Engineer: The target is the siphovirus-type tail component C-terminal domain-containing protein from Rhodococcus.

Target sequence: MSAIALKYGAFDLQTDKITTTDTDVYSPPKNNVQADKLAGADGAVIVKTNFEPKTFTVAGRIRGSTREETEKLIDAFNTAMMQPNQAFDIARSGDIRRYVSTAQGIIISTSGHNTAGFSVDFMCPTGVASDTYNTALLSPSNVATSTASLGVTVGGTYQAEPVIKLKINTLTGGTAKRITVTNGSTMRGVSVTRNWAAGDTIEIDCLRKTIFVNSVPTDYLGQFPVWVVGPGVIAYSDDFTARDVTIESIYVRRWL

Starting minibinder: GMTAEEWERLYERLKRRKKRAQEKLMRLYEEGGDERDIEMYKMVVETVEEMMDYVMERAEEAR

A model of the two together, with the target as the first chain:
């Protein structure tokens, strides 16, 4: 029997004593069609910069074996719902999708002998879910030329902001030189200029908008790229005399 | 009349039926099922829960 996950943080909203009967969590977020969103930095040039926050409701009943047990369950429920910024996990298509959400508006009503009704509104600021695990976007690939176009395919139903990792294996002519990584379709990307050496590692986190060189926060120029769902290109370039660089990338698939 | 143990066994059977109905209800939400089916299963779950309340009250009286 497939488990139907419906959890807020560690708190399970589907147990033998907590029965969920109403929810719209499976509905997609509302689109934002306001013009002031056109100035955003994502890959949607003119449609919008962000979706509206996703709001959803979960309602049902709490039923213990005794009134005392039901009161304890209500206390545990309220304690869990007061925790902000929790993973709201749902099961979908045989996998888990995670909406980072905060509970708002908690309503408890008591009725009958050992039963309480509950209704909780949740808000997910990004409006999208993510997988709970990393997916490979680009398997480790060696580059020995000053430019390379590396084909990738983005899964999910929402664009990717991946982590791109580079390791300089060998290098000639790396003093005051630049490495650039872009989305080959949009030409949007970041570059780092410094004195490079064999053994250097570069981690470009497009989601958090950070670059680390040898695990040290590092300045850059440009804008972090985004890859839309489907086929795309990670474009690498440098102005070294010679190199052997390993490039790889991972991301978390995102879902509308 | 039924013993407390017999009432409690009936309660457990009702609980299992509620669980199956509730699981179907959640799948309908996940799949975007027909609203009439969703309302039907919400009614089934509620009805079984009302029966569970009655049965538990009878079990307590029989102790």

Analyst: Every structure and outcome here is a computed prediction, not a laboratory measurement.

Engineer: If tyrosine in place of the binder's Glu57 is the only swap, does binding stay the same?

Analyst: Yes, it is predicted to stay about the same. Glu57, on the second helix, only grazes target His113, and the tyrosine finds no lasting partner. The starting design remains the parent sequence.

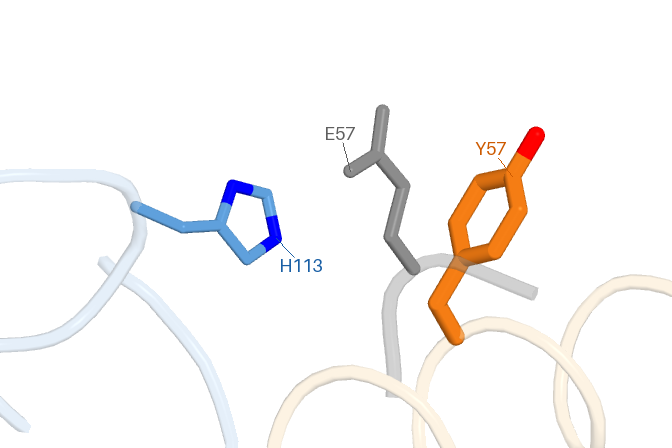
Tyrosine in place of Glu57 near target His113, with the old side chain gray, the new one orange and target residues blue. The close-ups each come from a single predicted structure, whose polar contacts are dashed; some don't hold up in repeat predictions, and the text doesn't count them.

Engineer: Is the variant with serine in place of Glu23 and asparagine in place of Met26 an upgrade or a downgrade?

Analyst: A large predicted downgrade, with no reliable placement on the target. On the parent's first helix, Glu23 just brushes target Met1, while Met26 rests against target Ile4 and Thr20. A short, polar asparagine probably suits that greasy patch poorly, though either swap could contribute.

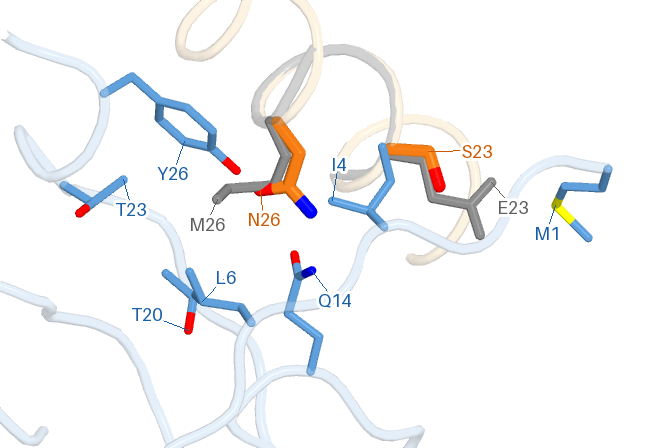
Serine in place of Glu23 and asparagine in place of Met26, overlaid on the parent's pose near target Met1, Ile4 and Thr20.

Engineer: Is alanine in place of Met26, with glutamine in place of the binder's Arg63, an improvement or a regression?

Analyst: A severe regression in the prediction, again without a dependable pose. The binder's Arg63 has no stable target contact, so suspicion falls on position 26, where alanine is probably too small to replace methionine's packing.

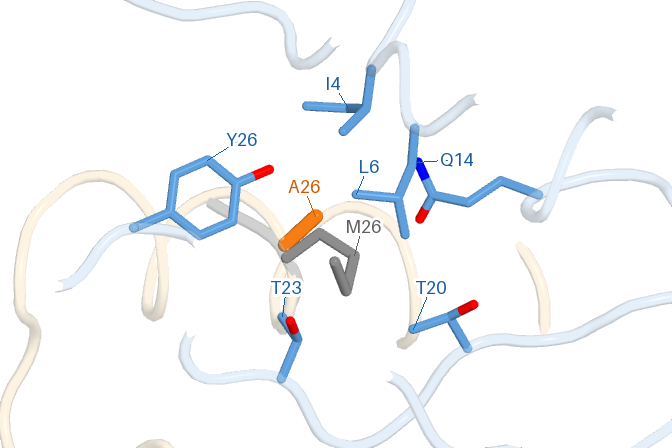
Alanine in place of Met26, overlaid on the parent's pose near target Ile4, Leu6 and Thr20.

Engineer: Is the variant with arginine in place of Tyr29 predicted to be the better binder?

Analyst: No, it is predicted to be far worse. Tyr29, on the first helix, hydrogen-bonds to the backbone of target Thr21 and lies against target Thr21, Asp22, Thr23 and Tyr26. With arginine no convincing pose emerges, suggesting that a flexible, charged chain cannot stand in for the ring and its hydroxyl.

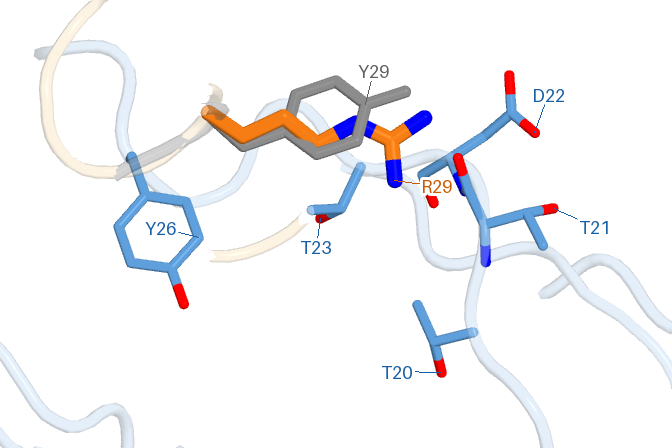
Arginine in place of Tyr29, overlaid on the parent's pose near target Thr21, Asp22, Thr23 and Tyr26.

Engineer: Are phenylalanine in place of Met26 and glutamate in place of Tyr54 worth keeping?

Analyst: Yes, modelled binding improves, and both enter the parent sequence. Phe26 keeps methionine's contacts with target Ile4 and Thr20 and also reaches Leu6, Thr23 and Tyr26. Binder Val45 now meets target Thr21, while binder Tyr29 gives up some packing. Position 54 has no lasting contact before or after, so the ring filling a hydrophobic patch is the likelier cause, though the swaps are not separated.

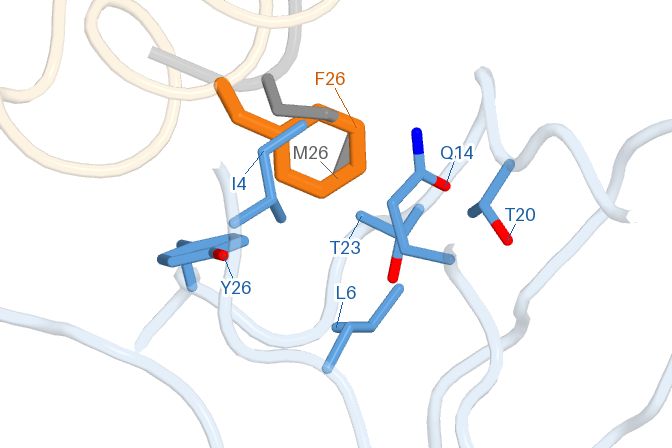
Phenylalanine in place of Met26, among target Ile4, Leu6, Thr20, Thr23 and Tyr26.

Engineer: Tell me what asparagine in place of Gln22 does to affinity.

Analyst: It raises predicted affinity and joins the parent sequence. At this first-helix position, both amides hydrogen-bond to target Gln14 and the backbone of target Thr20. Elsewhere, binder Asp53 gains a hydrogen bond to target Thr115. The shorter chain may sacrifice less freedom on binding, but the local contacts do not explain the gain.

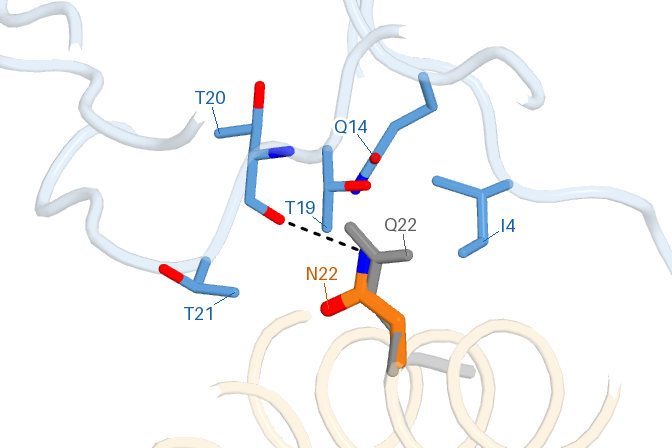
Asparagine in place of Gln22, near target Gln14, Thr19 and Thr20.

Engineer: With alanine in place of Arg27 and methionine in place of Tyr29, does binding remain the same?

Analyst: No, it is expected to fall sharply. Arg27 only skims target Ser2, so alanine seems to lose little. Met29 still touches target Tyr26 but lacks tyrosine's hydrogen bonds to the target backbone at Thr21 and Thr23. Binder Phe26 also loses some packing, so the two rings may support each other.

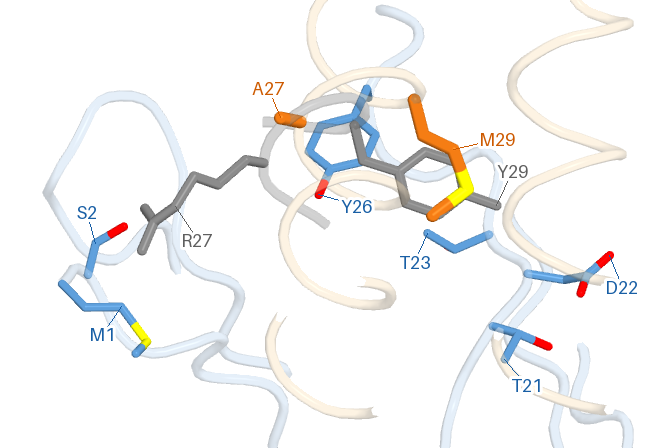
Alanine in place of Arg27 and methionine in place of Tyr29, near target Ser2, Thr21, Thr23 and Tyr26.

Engineer: Is methionine in place of Lys18, with tyrosine in place of Glu57, an upgrade or a downgrade?

Analyst: A predicted upgrade, and the parent sequence takes both. Lys18, on the first helix, hydrogen-bonds to target Thr19 but sits near the like charge of target Arg63. Met18 touches both lightly, and binder Glu49 picks up a hydrogen bond to that threonine. Tyr57 now leans on target His113. Relief of repulsion is a plausible cause, since Tyr57 alone changes little in the starting design, but the tyrosine may matter more in this background.

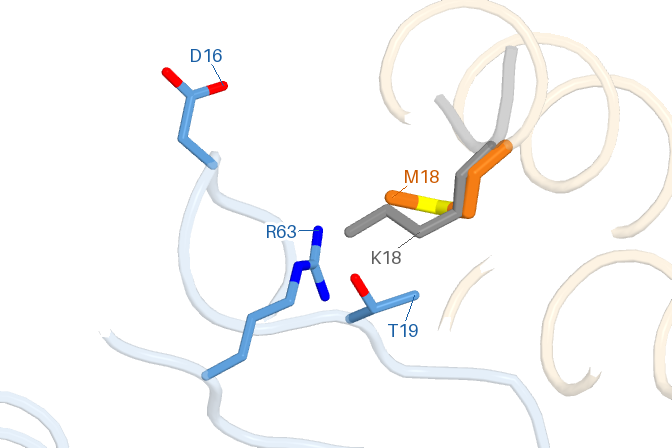
Methionine in place of Lys18, near target Asp16, Thr19 and Arg63.

Engineer: Is serine in place of Glu54 an improvement or a regression?

Analyst: Neither; it is predicted to be on par, so the parent sequence keeps Glu54. Serine drops a hydrogen bond from the second helix to target His113, which apparently contributes little.

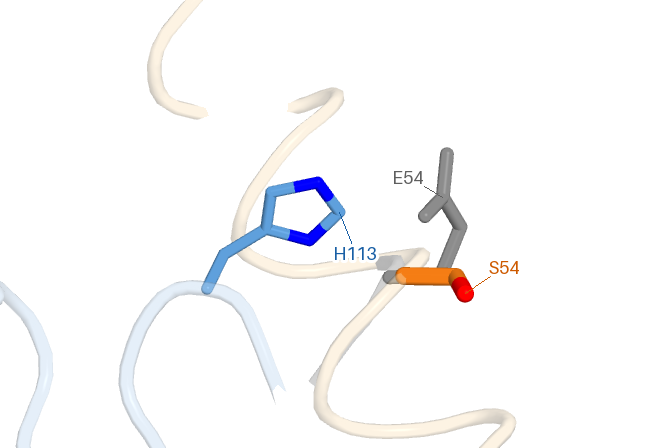
Serine in place of Glu54, beside target His113.

Engineer: Do threonine in place of Glu49 and glutamate in place of Asp53 make a better binder?

Analyst: No, the prediction is much worse. On the second helix, Glu49 forms salt bridges with target Arg61 and Arg63, while Asp53 hydrogen-bonds to the target backbone at His113, Asn114 and Thr115. The variant docks differently, with both new residues against target Gln223. Lost charge at 49 or extra length at 53 could be responsible.

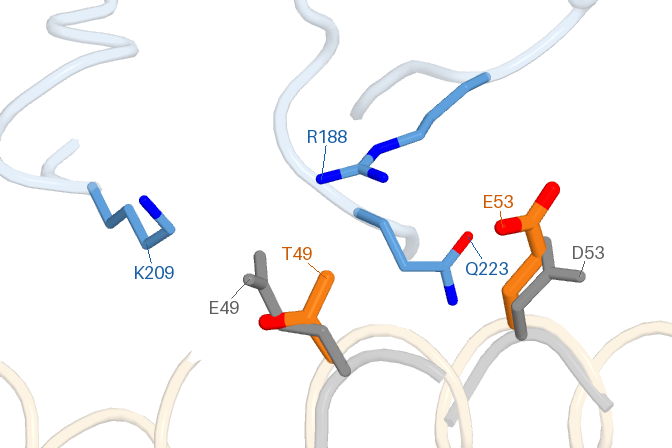
Threonine in place of Glu49 and glutamate in place of Asp53, with the parent overlaid on the variant's pose near target Arg188, Lys209 and Gln223.

Engineer: Is arginine in place of Glu30 worth adopting?

Analyst: No, computed binding declines steeply. Glu30, on the first helix, sits against target Tyr26 and Ala91, and arginine retains only the tyrosine contact. Target Arg92 is nearby, so repulsion between positive charges is a reasonable inference.

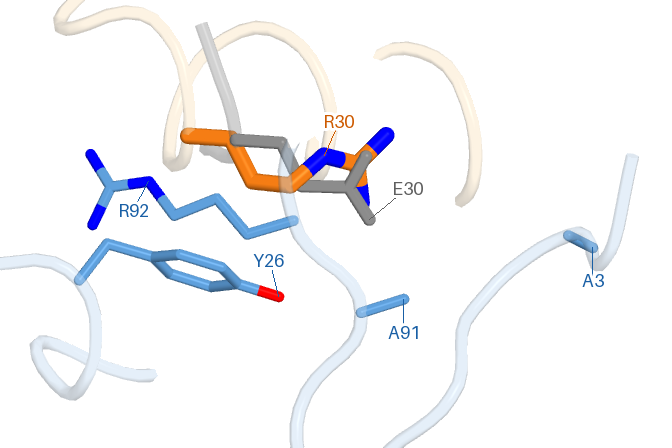
Arginine in place of Glu30, near target Tyr26, Ala91 and Arg92.

Engineer: Tell me what leucine in place of Tyr11 and glycine in place of Glu60 do to affinity.

Analyst: They lower predicted affinity. Tyr11's faint contact with target Arg63 disappears, as does Glu60's hydrogen bond to target Asn114. Salt bridges elsewhere, to target Asp16 and Arg61, also go. Glycine may loosen the end of the second helix, but neither swap is tested alone.

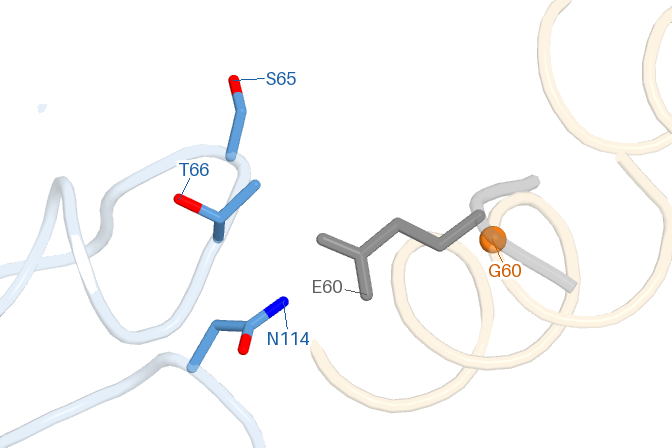
Glycine in place of Glu60, near target Ser65, Thr66 and Asn114.

Engineer: If leucine in place of Met18 and aspartate in place of Tyr29 are the only differences, is binding unchanged?

Analyst: No, predicted binding drops greatly, and the binder has no trustworthy placement. Leucine is a mild change at a light contact. Aspartate is the stronger suspect, since it removes the ring and brings negative charge near target Asp22.

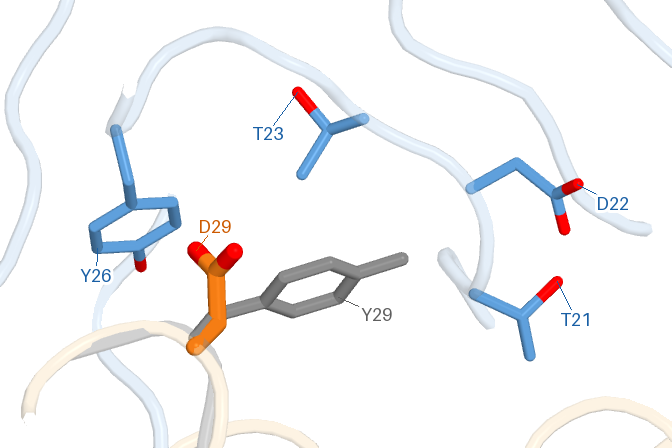
Aspartate in place of Tyr29, overlaid on the parent's pose near target Thr21, Asp22, Thr23 and Tyr26.

Engineer: Is phenylalanine in place of Tyr29, with serine in place of Tyr57, an upgrade or a downgrade?

Analyst: A major downgrade, as modelled. The binder shifts to another pose, with Phe29 against target Pro125 and Thr126 and Ser57 lacking a steady partner. Phenylalanine is tyrosine without the hydroxyl, so the hydrogen bonds to the target backbone may be important, although losing Tyr57's contact with target His113 could also count.

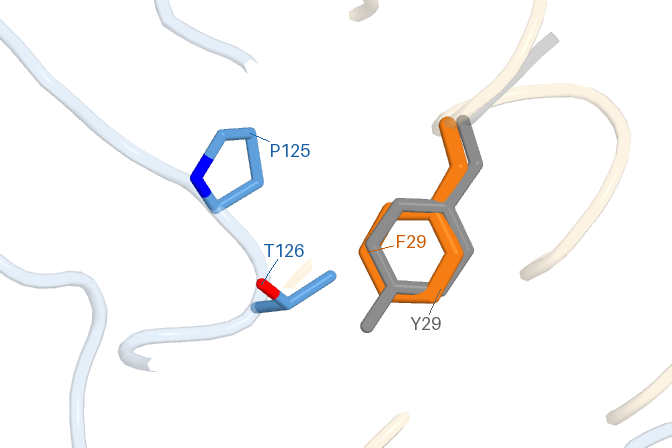
Phenylalanine in place of Tyr29, with the parent overlaid on the variant's pose near target Pro125 and Thr126.

Engineer: Is threonine in place of Phe26, with isoleucine in place of Tyr29, an improvement or a regression?

Analyst: A large predicted regression, with no credible docking. Both rings that meet target Thr23 and Tyr26 are gone, and the smaller, branched replacements probably cannot cover the same surface.

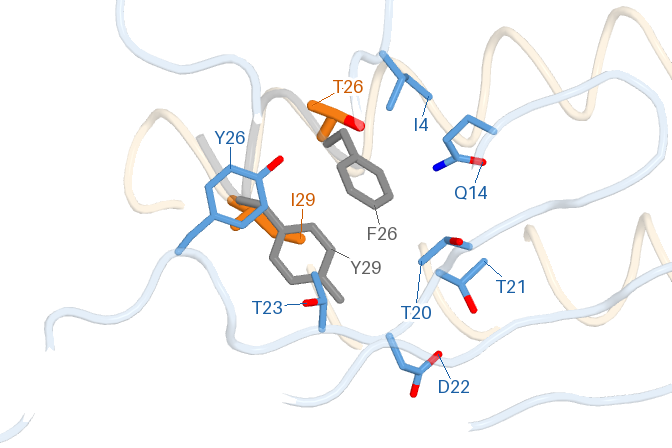
Threonine in place of Phe26 and isoleucine in place of Tyr29, overlaid on the parent's pose near target Ile4, Thr21, Thr23 and Tyr26.

Engineer: Is the variant with asparagine in place of Glu23 and lysine in place of Glu30 predicted to bind better?

Analyst: No, it is predicted to bind far worse, and its position is unresolved. In the parent sequence, Glu23 rests on target Ile4, and Glu30 on target Tyr26 and Ala91. Lysine, like arginine, puts positive charge near target Arg92, though Asn23 may share the blame.

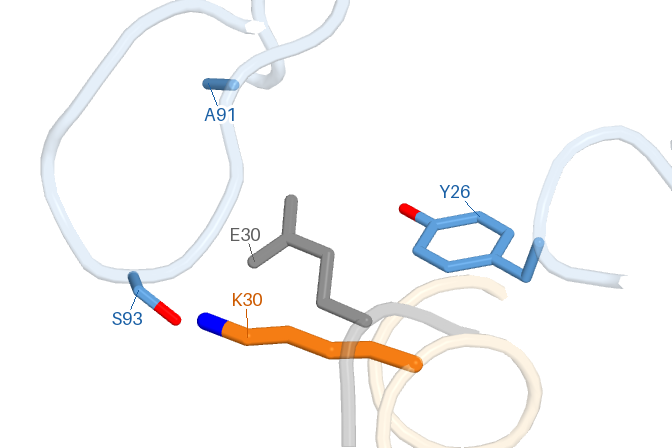
Lysine in place of Glu30, near target Tyr26, Ala91 and Ser93.

Engineer: Which design comes out best overall?

Analyst: The one carrying Met18, Asn22, Phe26, Glu54 and Tyr57. It is predicted to bind far better than the start, with a confidently modelled interface.

Final sequence: GMTAEEWERLYERLKRRMKRANEKLFRLYEEGGDERDIEMYKMVVETVEEMMDEVMYRAEEAR

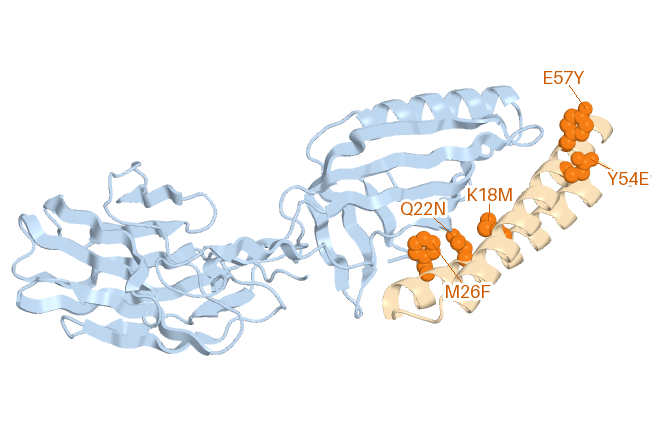
The whole final complex, with the target pale blue, the binder pale orange and side chains that differ from the start as orange spheres.

Engineer: What does this target want from a binder?

Analyst: On the first helix, the predictions favor two aromatics: phenylalanine at 26 for the patch around target Ile4 and Leu6, and tyrosine at 29 to pack and hydrogen-bond to the target backbone. They also favor a short amide at 22, glutamate at 30 and probably an uncharged residue at 18, beside target Arg63.

On the second helix, they favor keeping Glu49 opposite target Arg61 and Arg63, and Asp53 along the target backbone from His113 to Thr115. Binder Tyr57 and Glu60 add contacts of less certain value, and position 54 tolerates serine.

They argue against small or polar residues at 26, replacing Tyr29, positive charge at 30, and disturbing Glu49 and Asp53 together.